# Side-chain chemistry of a nanobody against a bacterial DUF433 protein

The site on this bacterial DUF433 domain-containing protein posed a mixed chemical problem. Its helices and loops placed an arginine, an aspartate and tyrosine rings alongside methionine and small residues, so a binder had to satisfy charges and hydrogen-bonding groups while also covering nonpolar surface.

Target sequence: MGFQRISADPGRMGGLPTIRDTRVTVTAVLGQLAAGQTPQDIVRDYPYLELDDIYAALAFASATLAEREMPFVAA

Starting nanobody (VHH): QVQLVESGGGLVQPGGSLRLSCAASRSISDILESGWYRQAPGKERESVASHEKFGVIYYADSVKGRFTISRDNAKNTVYLQMNSLKPEDTAVYYCTTHFRGESPDSWGQGTQVTVSS

Predicted complex (target, then binder):
């Protein structure tokens, strides 16, 4: 399974999924979208990102959720 | 151009504490990410702590429970509180930020932390 725009490097954010070789995590992209920012707003705020990077973060998150169990309320 | 100036480094005994400061030349309310990296002699630079406004608060396993990243908007300053310091924490510590619209990210010049008896 390949996500060309998503990488993980132990020396960068401890191996968390990031956009290419940047320090921007997939979580940070999703968090901005959830806060009401558009993909265009994000690229404006992070000029070294591209629009396709935003969609890649969404695709990666979608695939991850489809393959993982995720408790909404822990008991 | 954003200027970042680190301070608060120095010589400390094992078990001691230091608080590093990173003063920014513009309002830190525009910071989308702030972080601390360190580089010991002969080693690669490594991420120590990071705070993404809309994302994660990250700490390296080697510093979890001992280091805390924080900020004071009124002083335009980001902090790294370092407790229970060990000789292996000896390094130059760098502050880094991503300001809204910035490319590339801003980096400070570094502050030396030496943990030695």
């Amino acid at each position: 399974m390949g996500f060309q725009r998503i990488s993980a490097d132990p020396g960068r954010m401890g191996g968390l999924p990031t956009i290419r070789d940047t320090r921007v995590t997939v979580t940070a992209v999703l968090g901005q979208l959830a806060a009401g920012q558009t993909p265009q707003d994000i690229v404006r705020d992070y000029p070294y990102l591209e629009l396709d990077d935003i969609y890649a973060a969404l695709a990666f998150a979608s695939a991850t959720l489809a393959e993982r169990e995720m408790p909404f309320v822990a008991a | 151009q954003v200027q970042l100036v680190e301070s608060g480094g120095g010589l400390v005994q094992p078990g001691g504490s230091l608080r590093l400061s990173c003063a920014a030349s513009r309002s830190i309310s525009d910071i989308l990410e702030s972080g601390w990296y360190r580089q010991a002699p002969g080693k690669e630079r490594e991420s120590v702590a990071s705070h993404e406004k809309f994302g994660v608060i990250y700490y390296a396993d080697s510093v979890k429970g001992r280091f805390t990243i924080s900020r004071d908007n009124a002083k335009n300053t980001v902090y790294l509180q370092m407790n229970s310091l060990k000789p292996e924490d000896t390094a130059v510590y760098y502050c880094t930020t991503h300001f809204r619209g910035e490319s590339p990210d801003s980096w400070g010049q570094g502050t030396q932390v030496t943990v030695s008896s």

All structures and outcomes here came from computation, not experiment. Residues are numbered sequentially along each chain, without an antibody numbering scheme.

In the starting model, the binder's CDR2 lay against target M13, G14 and the stretch from T25 to A35. CDR1 and CDR3 met target R23 and the segment from D45 to Y48. Each variant was made by editing the current lead, initially this design, and replaced it only if favored.

## 1. F54->L + V56->I + D105->E

The calculation strongly disfavored F54->L + V56->I + D105->E. In CDR2, F54 had rested on target G31, Q32 and A35, and V56 on target L16 and T27. In CDR3, D105 had formed a salt bridge with target R23 and a hydrogen bond with Y48. The edits preserved nonpolar character or charge, yet no reliable pose emerged, and none could be blamed individually.

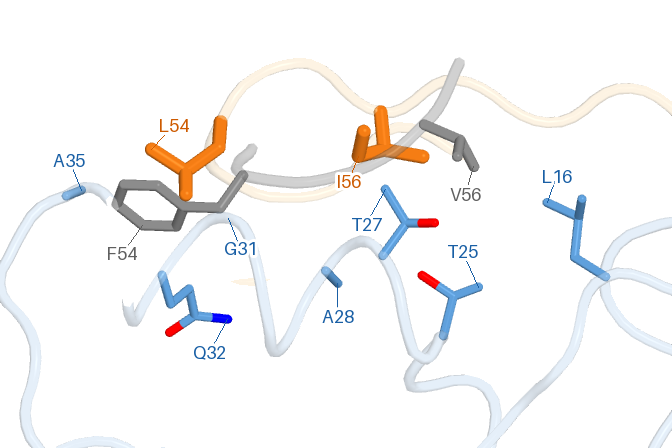
F54->L and V56->I near target L16, T27, G31, Q32 and A35, with old side chains gray, new ones orange and target residues blue. Only one of the repeated predictions is pictured each time, with dashes for its possible hydrogen bonds; a bond that most other predictions lack is treated as absent in the text.

## 2. E52->D + G101->S + S103->Y

With E52->D + G101->S + S103->Y, predicted binding was far weaker. E52 in CDR2 had hydrogen-bonded to target T25. In CDR3, G101 had made a backbone-to-backbone hydrogen bond with target D45, and S103 had touched target P47. Shortening the acid or crowding CDR3 might have been responsible, but the model was too uncertain to tell.

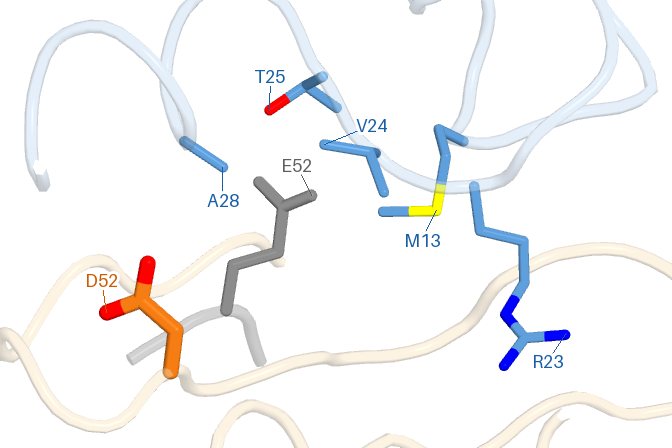
E52->D beside target M13, R23, T25 and A28.

## 3. E33->F

E33->F, in CDR1, was disfavored by the calculation. A salt bridge to target R23 gave way to packing against that arginine. Binder E52 lost its hydrogen bond to the target T25 backbone and gained bonds to Q32 and Y46, while framework Y37 left target R23. The ring and this rearrangement apparently did not repay the lost charge pair.

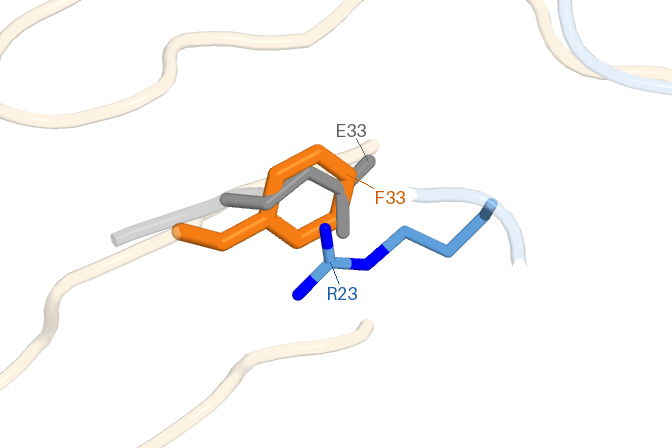
E33->F next to target R23.

## 4. E52->V + Y58->F + H98->A

Predicted binding fell sharply with E52->V + Y58->F + H98->A. Valine could not reproduce E52's hydrogen bonds to target T25, nor alanine those of CDR3 H98 to target Y48 and the D45 backbone. Y58, lying on target M13 and G14, lost its hydroxyl. The combined loss of polar groups may explain why the complex could not be modelled with confidence.

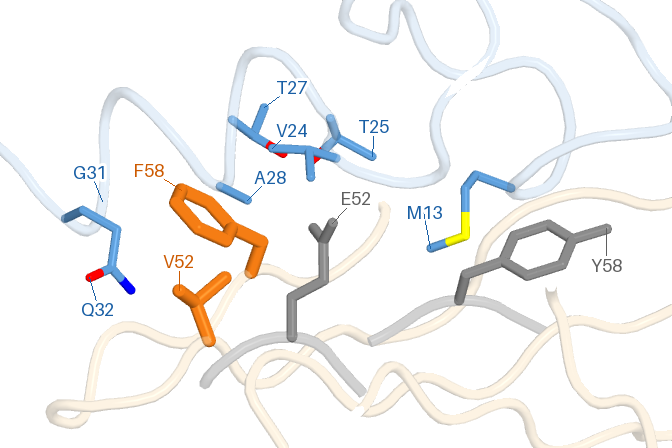
E52->V and Y58->F with target M13, T25, T27 and A28.

## 5. E52->D

On its own, E52->D was strongly disfavored. Glutamate had lain against target M13, T25 and A28, hydrogen-bonding to both the side chain and backbone of T25. Aspartate kept the charge but yielded no dependable pose, suggesting that reach mattered. This edit was enough to account for variant 2, leaving its CDR3 edits unjudged.

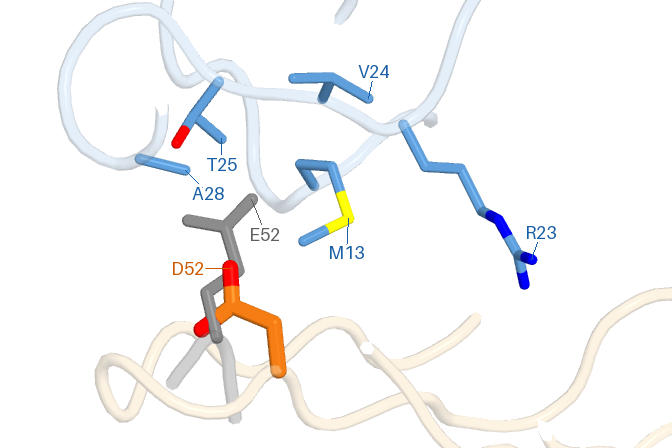
E52->D facing target M13, R23, V24, T25 and A28.

## 6. E33->F + S34->T + F54->G

The calculation favored E33->F + S34->T + F54->G, which became the current lead. F33 lay against target R23, and position 34 had no steady target contact before or after. G54 gave up the ring's packing on target G31, Q32 and A35, only grazing the helix. Binder E52 lost its bond to the target T25 backbone but gained a salt bridge with R23 and a hydrogen bond with Y46.

Since E33->F alone had been disfavored, one or both companion edits made the difference. Removing the ring at 54 may have let CDR2 settle so that E52 took over the charge pairing once supplied by E33.

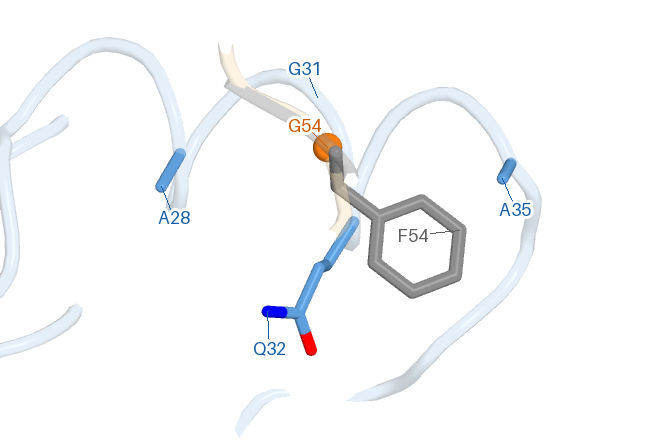
F54->G against target A28, G31, Q32 and A35.

## 7. D105->Y

D105->Y made predicted binding much weaker. The CDR3 aspartate had been salt-bridged to target R23, and with tyrosine the binder's placement became uncertain. A bulky neutral ring was probably a poor substitute for a compact counter-charge, even with E52 available to the same arginine.

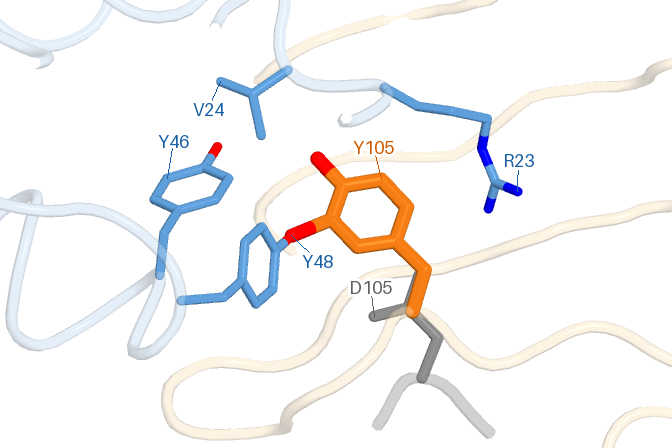
D105->Y near target R23, V24, Y46 and Y48.

## 8. F33->Y + G54->S + S103->G

F33->Y + G54->S + S103->G was heavily disfavored by the calculation. The edits added a hydroxyl to the ring on target R23, put a side chain close to target A28 and G31, and removed the one touching target P47. Each was small, but together they left no trustworthy model from which to assign a cause.

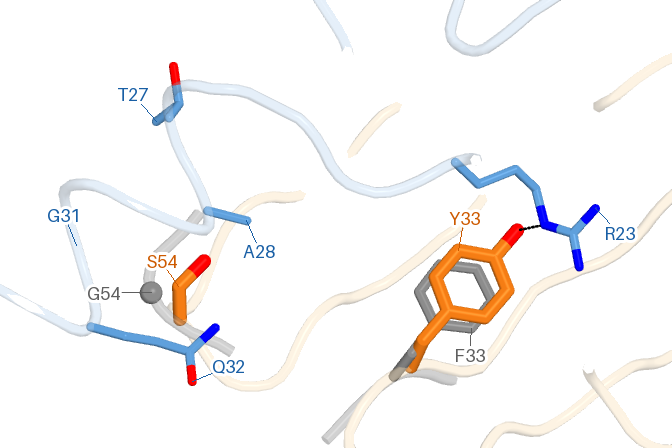
G54->S and F33->Y with target R23, T27, A28, G31 and Q32.

## 9. G54->I

Predicted binding was far weaker after G54->I. Glycine had skimmed target T27, A28, G31 and Q32, whereas isoleucine gave no clear docking position. Phenylalanine had fitted here in the starting design, so bulk was not always excluded. The rearranged interface may have lacked room for a branched side chain, or needed glycine's backbone freedom.

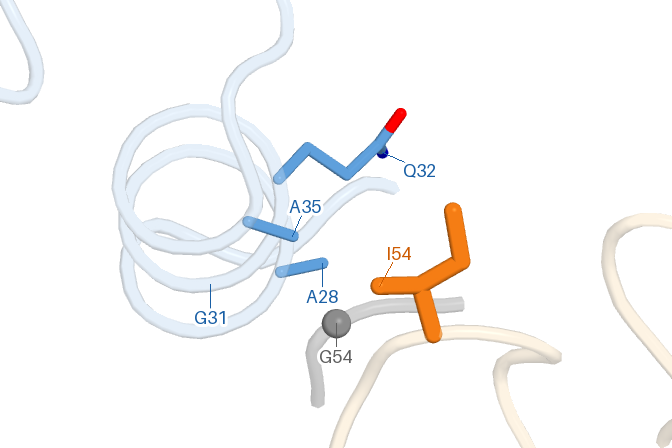
G54->I beside target A28, G31, Q32 and A35.

## 10. V56->P

V56->P gave stronger predicted binding and was carried forward as the current lead. By this stage the CDR2 valine had no steady target contact, and proline only brushed target T27. So little contact hardly explained the gain. Proline restricts the backbone and may have steadied the loop.

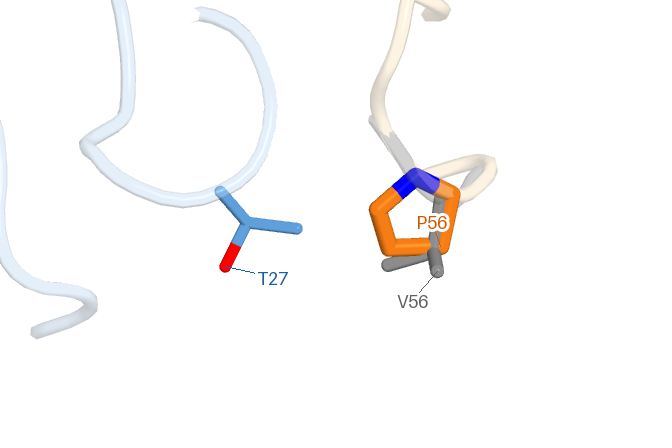
V56->P near target T27.

## 11. F33->V + P56->E + Y58->F

The calculation went strongly against F33->V + P56->E + Y58->F. These edits removed the ring on target R23, replaced the proline near target T27 with a flexible acid, and took the hydroxyl from the tyrosine on target M13. No convincing complex formed in the model, and their separate effects remained unknown.

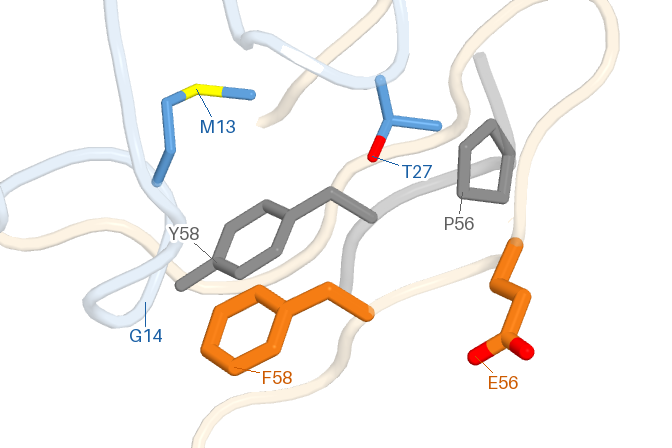
Y58->F and P56->E with target M13, G14 and T27.

## 12. E52->W

With E52->W, predicted binding dropped steeply. Glutamate had paired with target R23, hydrogen-bonded to Y46 and lain against A28. Tryptophan brought bulk without charge, and the pose became unreliable. Together with the earlier aspartate result, this suggested a need for both negative charge and glutamate's length.

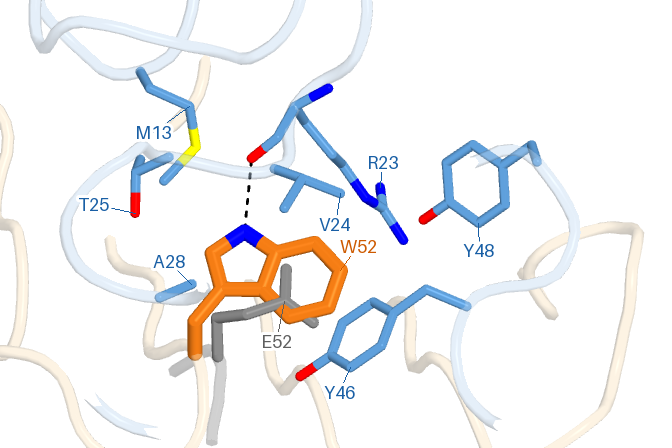
E52->W among target M13, R23, T25, A28 and Y46.

## 13. Y58->P

Y58->P was strongly disfavored. Tyrosine had covered target M13, and its replacement left the binding arrangement unresolved. Proline may have removed useful packing against the methionine, distorted the strand leaving CDR2, or both.

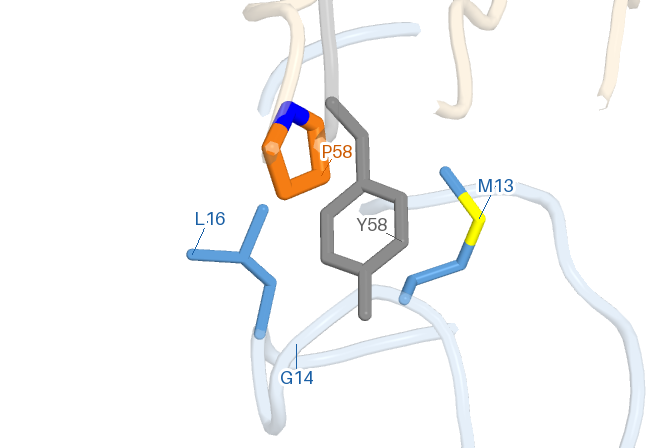
Y58->P near target M13, G14 and L16.

## 14. I28->F

The calculation favored I28->F, making it the current lead. Neither residue at this CDR1 position held a steady contact with the target. Elsewhere, binder D105 regained the hydrogen bond to target Y48 seen in the starting design. An indirect effect on loop packing was plausible, though the contacts did not show how it arose.

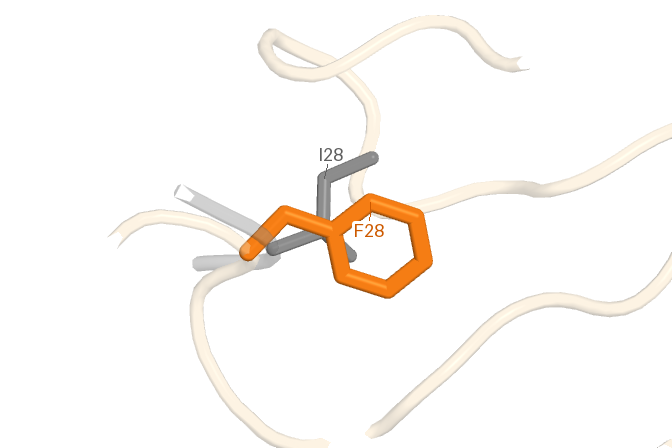
I28->F, with no target residue close enough to be drawn.

## 15. G55->R + Y58->L + D105->S

G55->R + Y58->L + D105->S led to much weaker predicted binding. G55 had lightly touched target T27 and A28, leaving perhaps little room for arginine. Leucine could not keep Y58's hydrogen bond to the target G14 backbone, and serine could not keep D105's salt bridge to target R23. Any of these could have contributed to the lack of a credible pose.

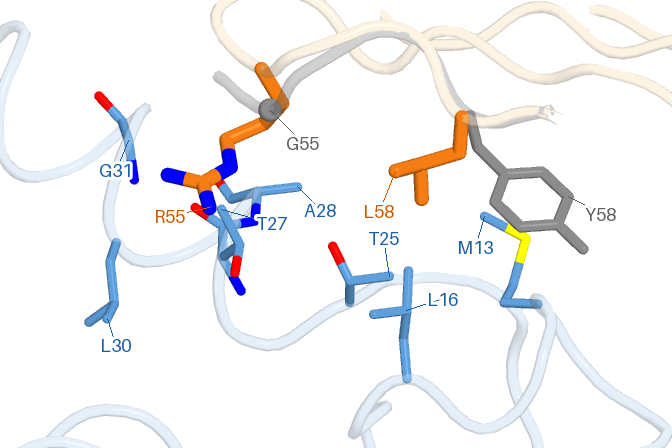
Y58->L and G55->R, laid onto the earlier design's pose, with target M13, L16, T27 and A28.

## 16. L32->V

Predicted binding was weaker with L32->V. The CDR1 leucine had spanned target D45 and Y46, while valine touched only Y46. The shorter side chain probably covered too little of this surface.

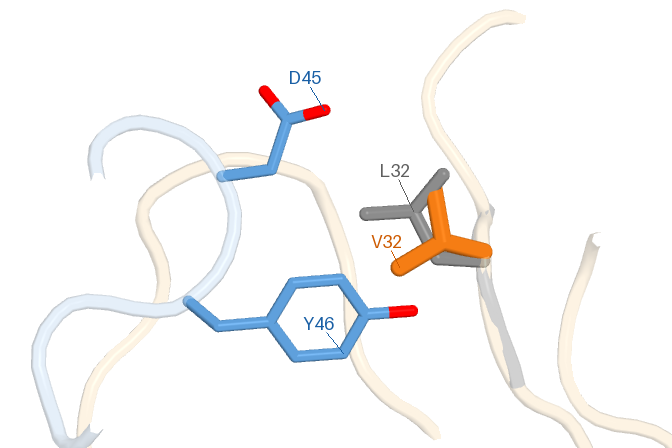
L32->V against target D45 and Y46.

## 17. F33->D

F33->D was strongly disfavored by the calculation. Aspartate formed a salt bridge with target R23, but binder E52 lost its own, along with its hydrogen bond and packing to target Y46, and returned to M13 and T25. The acids seemed to compete for the arginine, so the new salt bridge came at the expense of an apparently better arrangement.

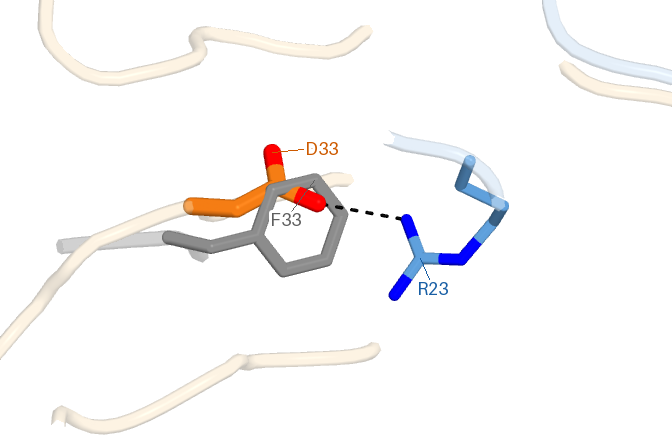
F33->D next to target R23.

## The final design

The best design overall was variant 14, carrying I28->F + E33->F + S34->T + F54->G + V56->P. Its interface was modelled with confidence, and its predicted binding was far stronger than that of the start.

Final sequence: QVQLVESGGGLVQPGGSLRLSCAASRSFSDILFTGWYRQAPGKERESVASHEKGGPIYYADSVKGRFTISRDNAKNTVYLQMNSLKPEDTAVYYCTTHFRGESPDSWGQGTQVTVSS

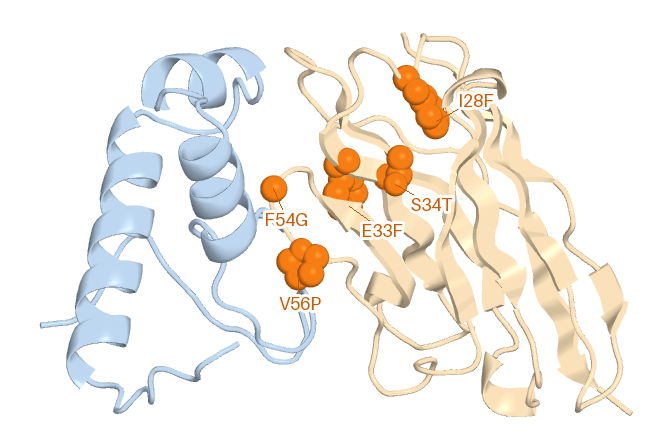
The whole final complex, with the target pale blue, the binder pale orange and side chains that differ from the start as orange spheres.

## What the target wants from a binder

Around target R23, the predictions favored a long acid at binder position 52 that also reached target Y46, an aspartate at 105 that also reached target Y48, and phenylalanine at 33. That ring was favored only in company with T34 and G54.

Elsewhere, the calculation preferred leucine at 32 against target D45 and Y46, and tyrosine at 58 against target M13 and G14. It also favored glycine over isoleucine at 54, proline at 56 and phenylalanine at 28, perhaps through loop shape. The final model further placed binder K53 against target Q32, H98, R100 and G101 on target D45, H98 also on Y46 and Y48, and S103 on P47, though none of these positions was tested alone.

The predictions argued against shortening or enlarging E52, replacing D105 with a ring, trimming L32, putting proline at 58, or returning an acid to 33 once E52 had paired with target R23.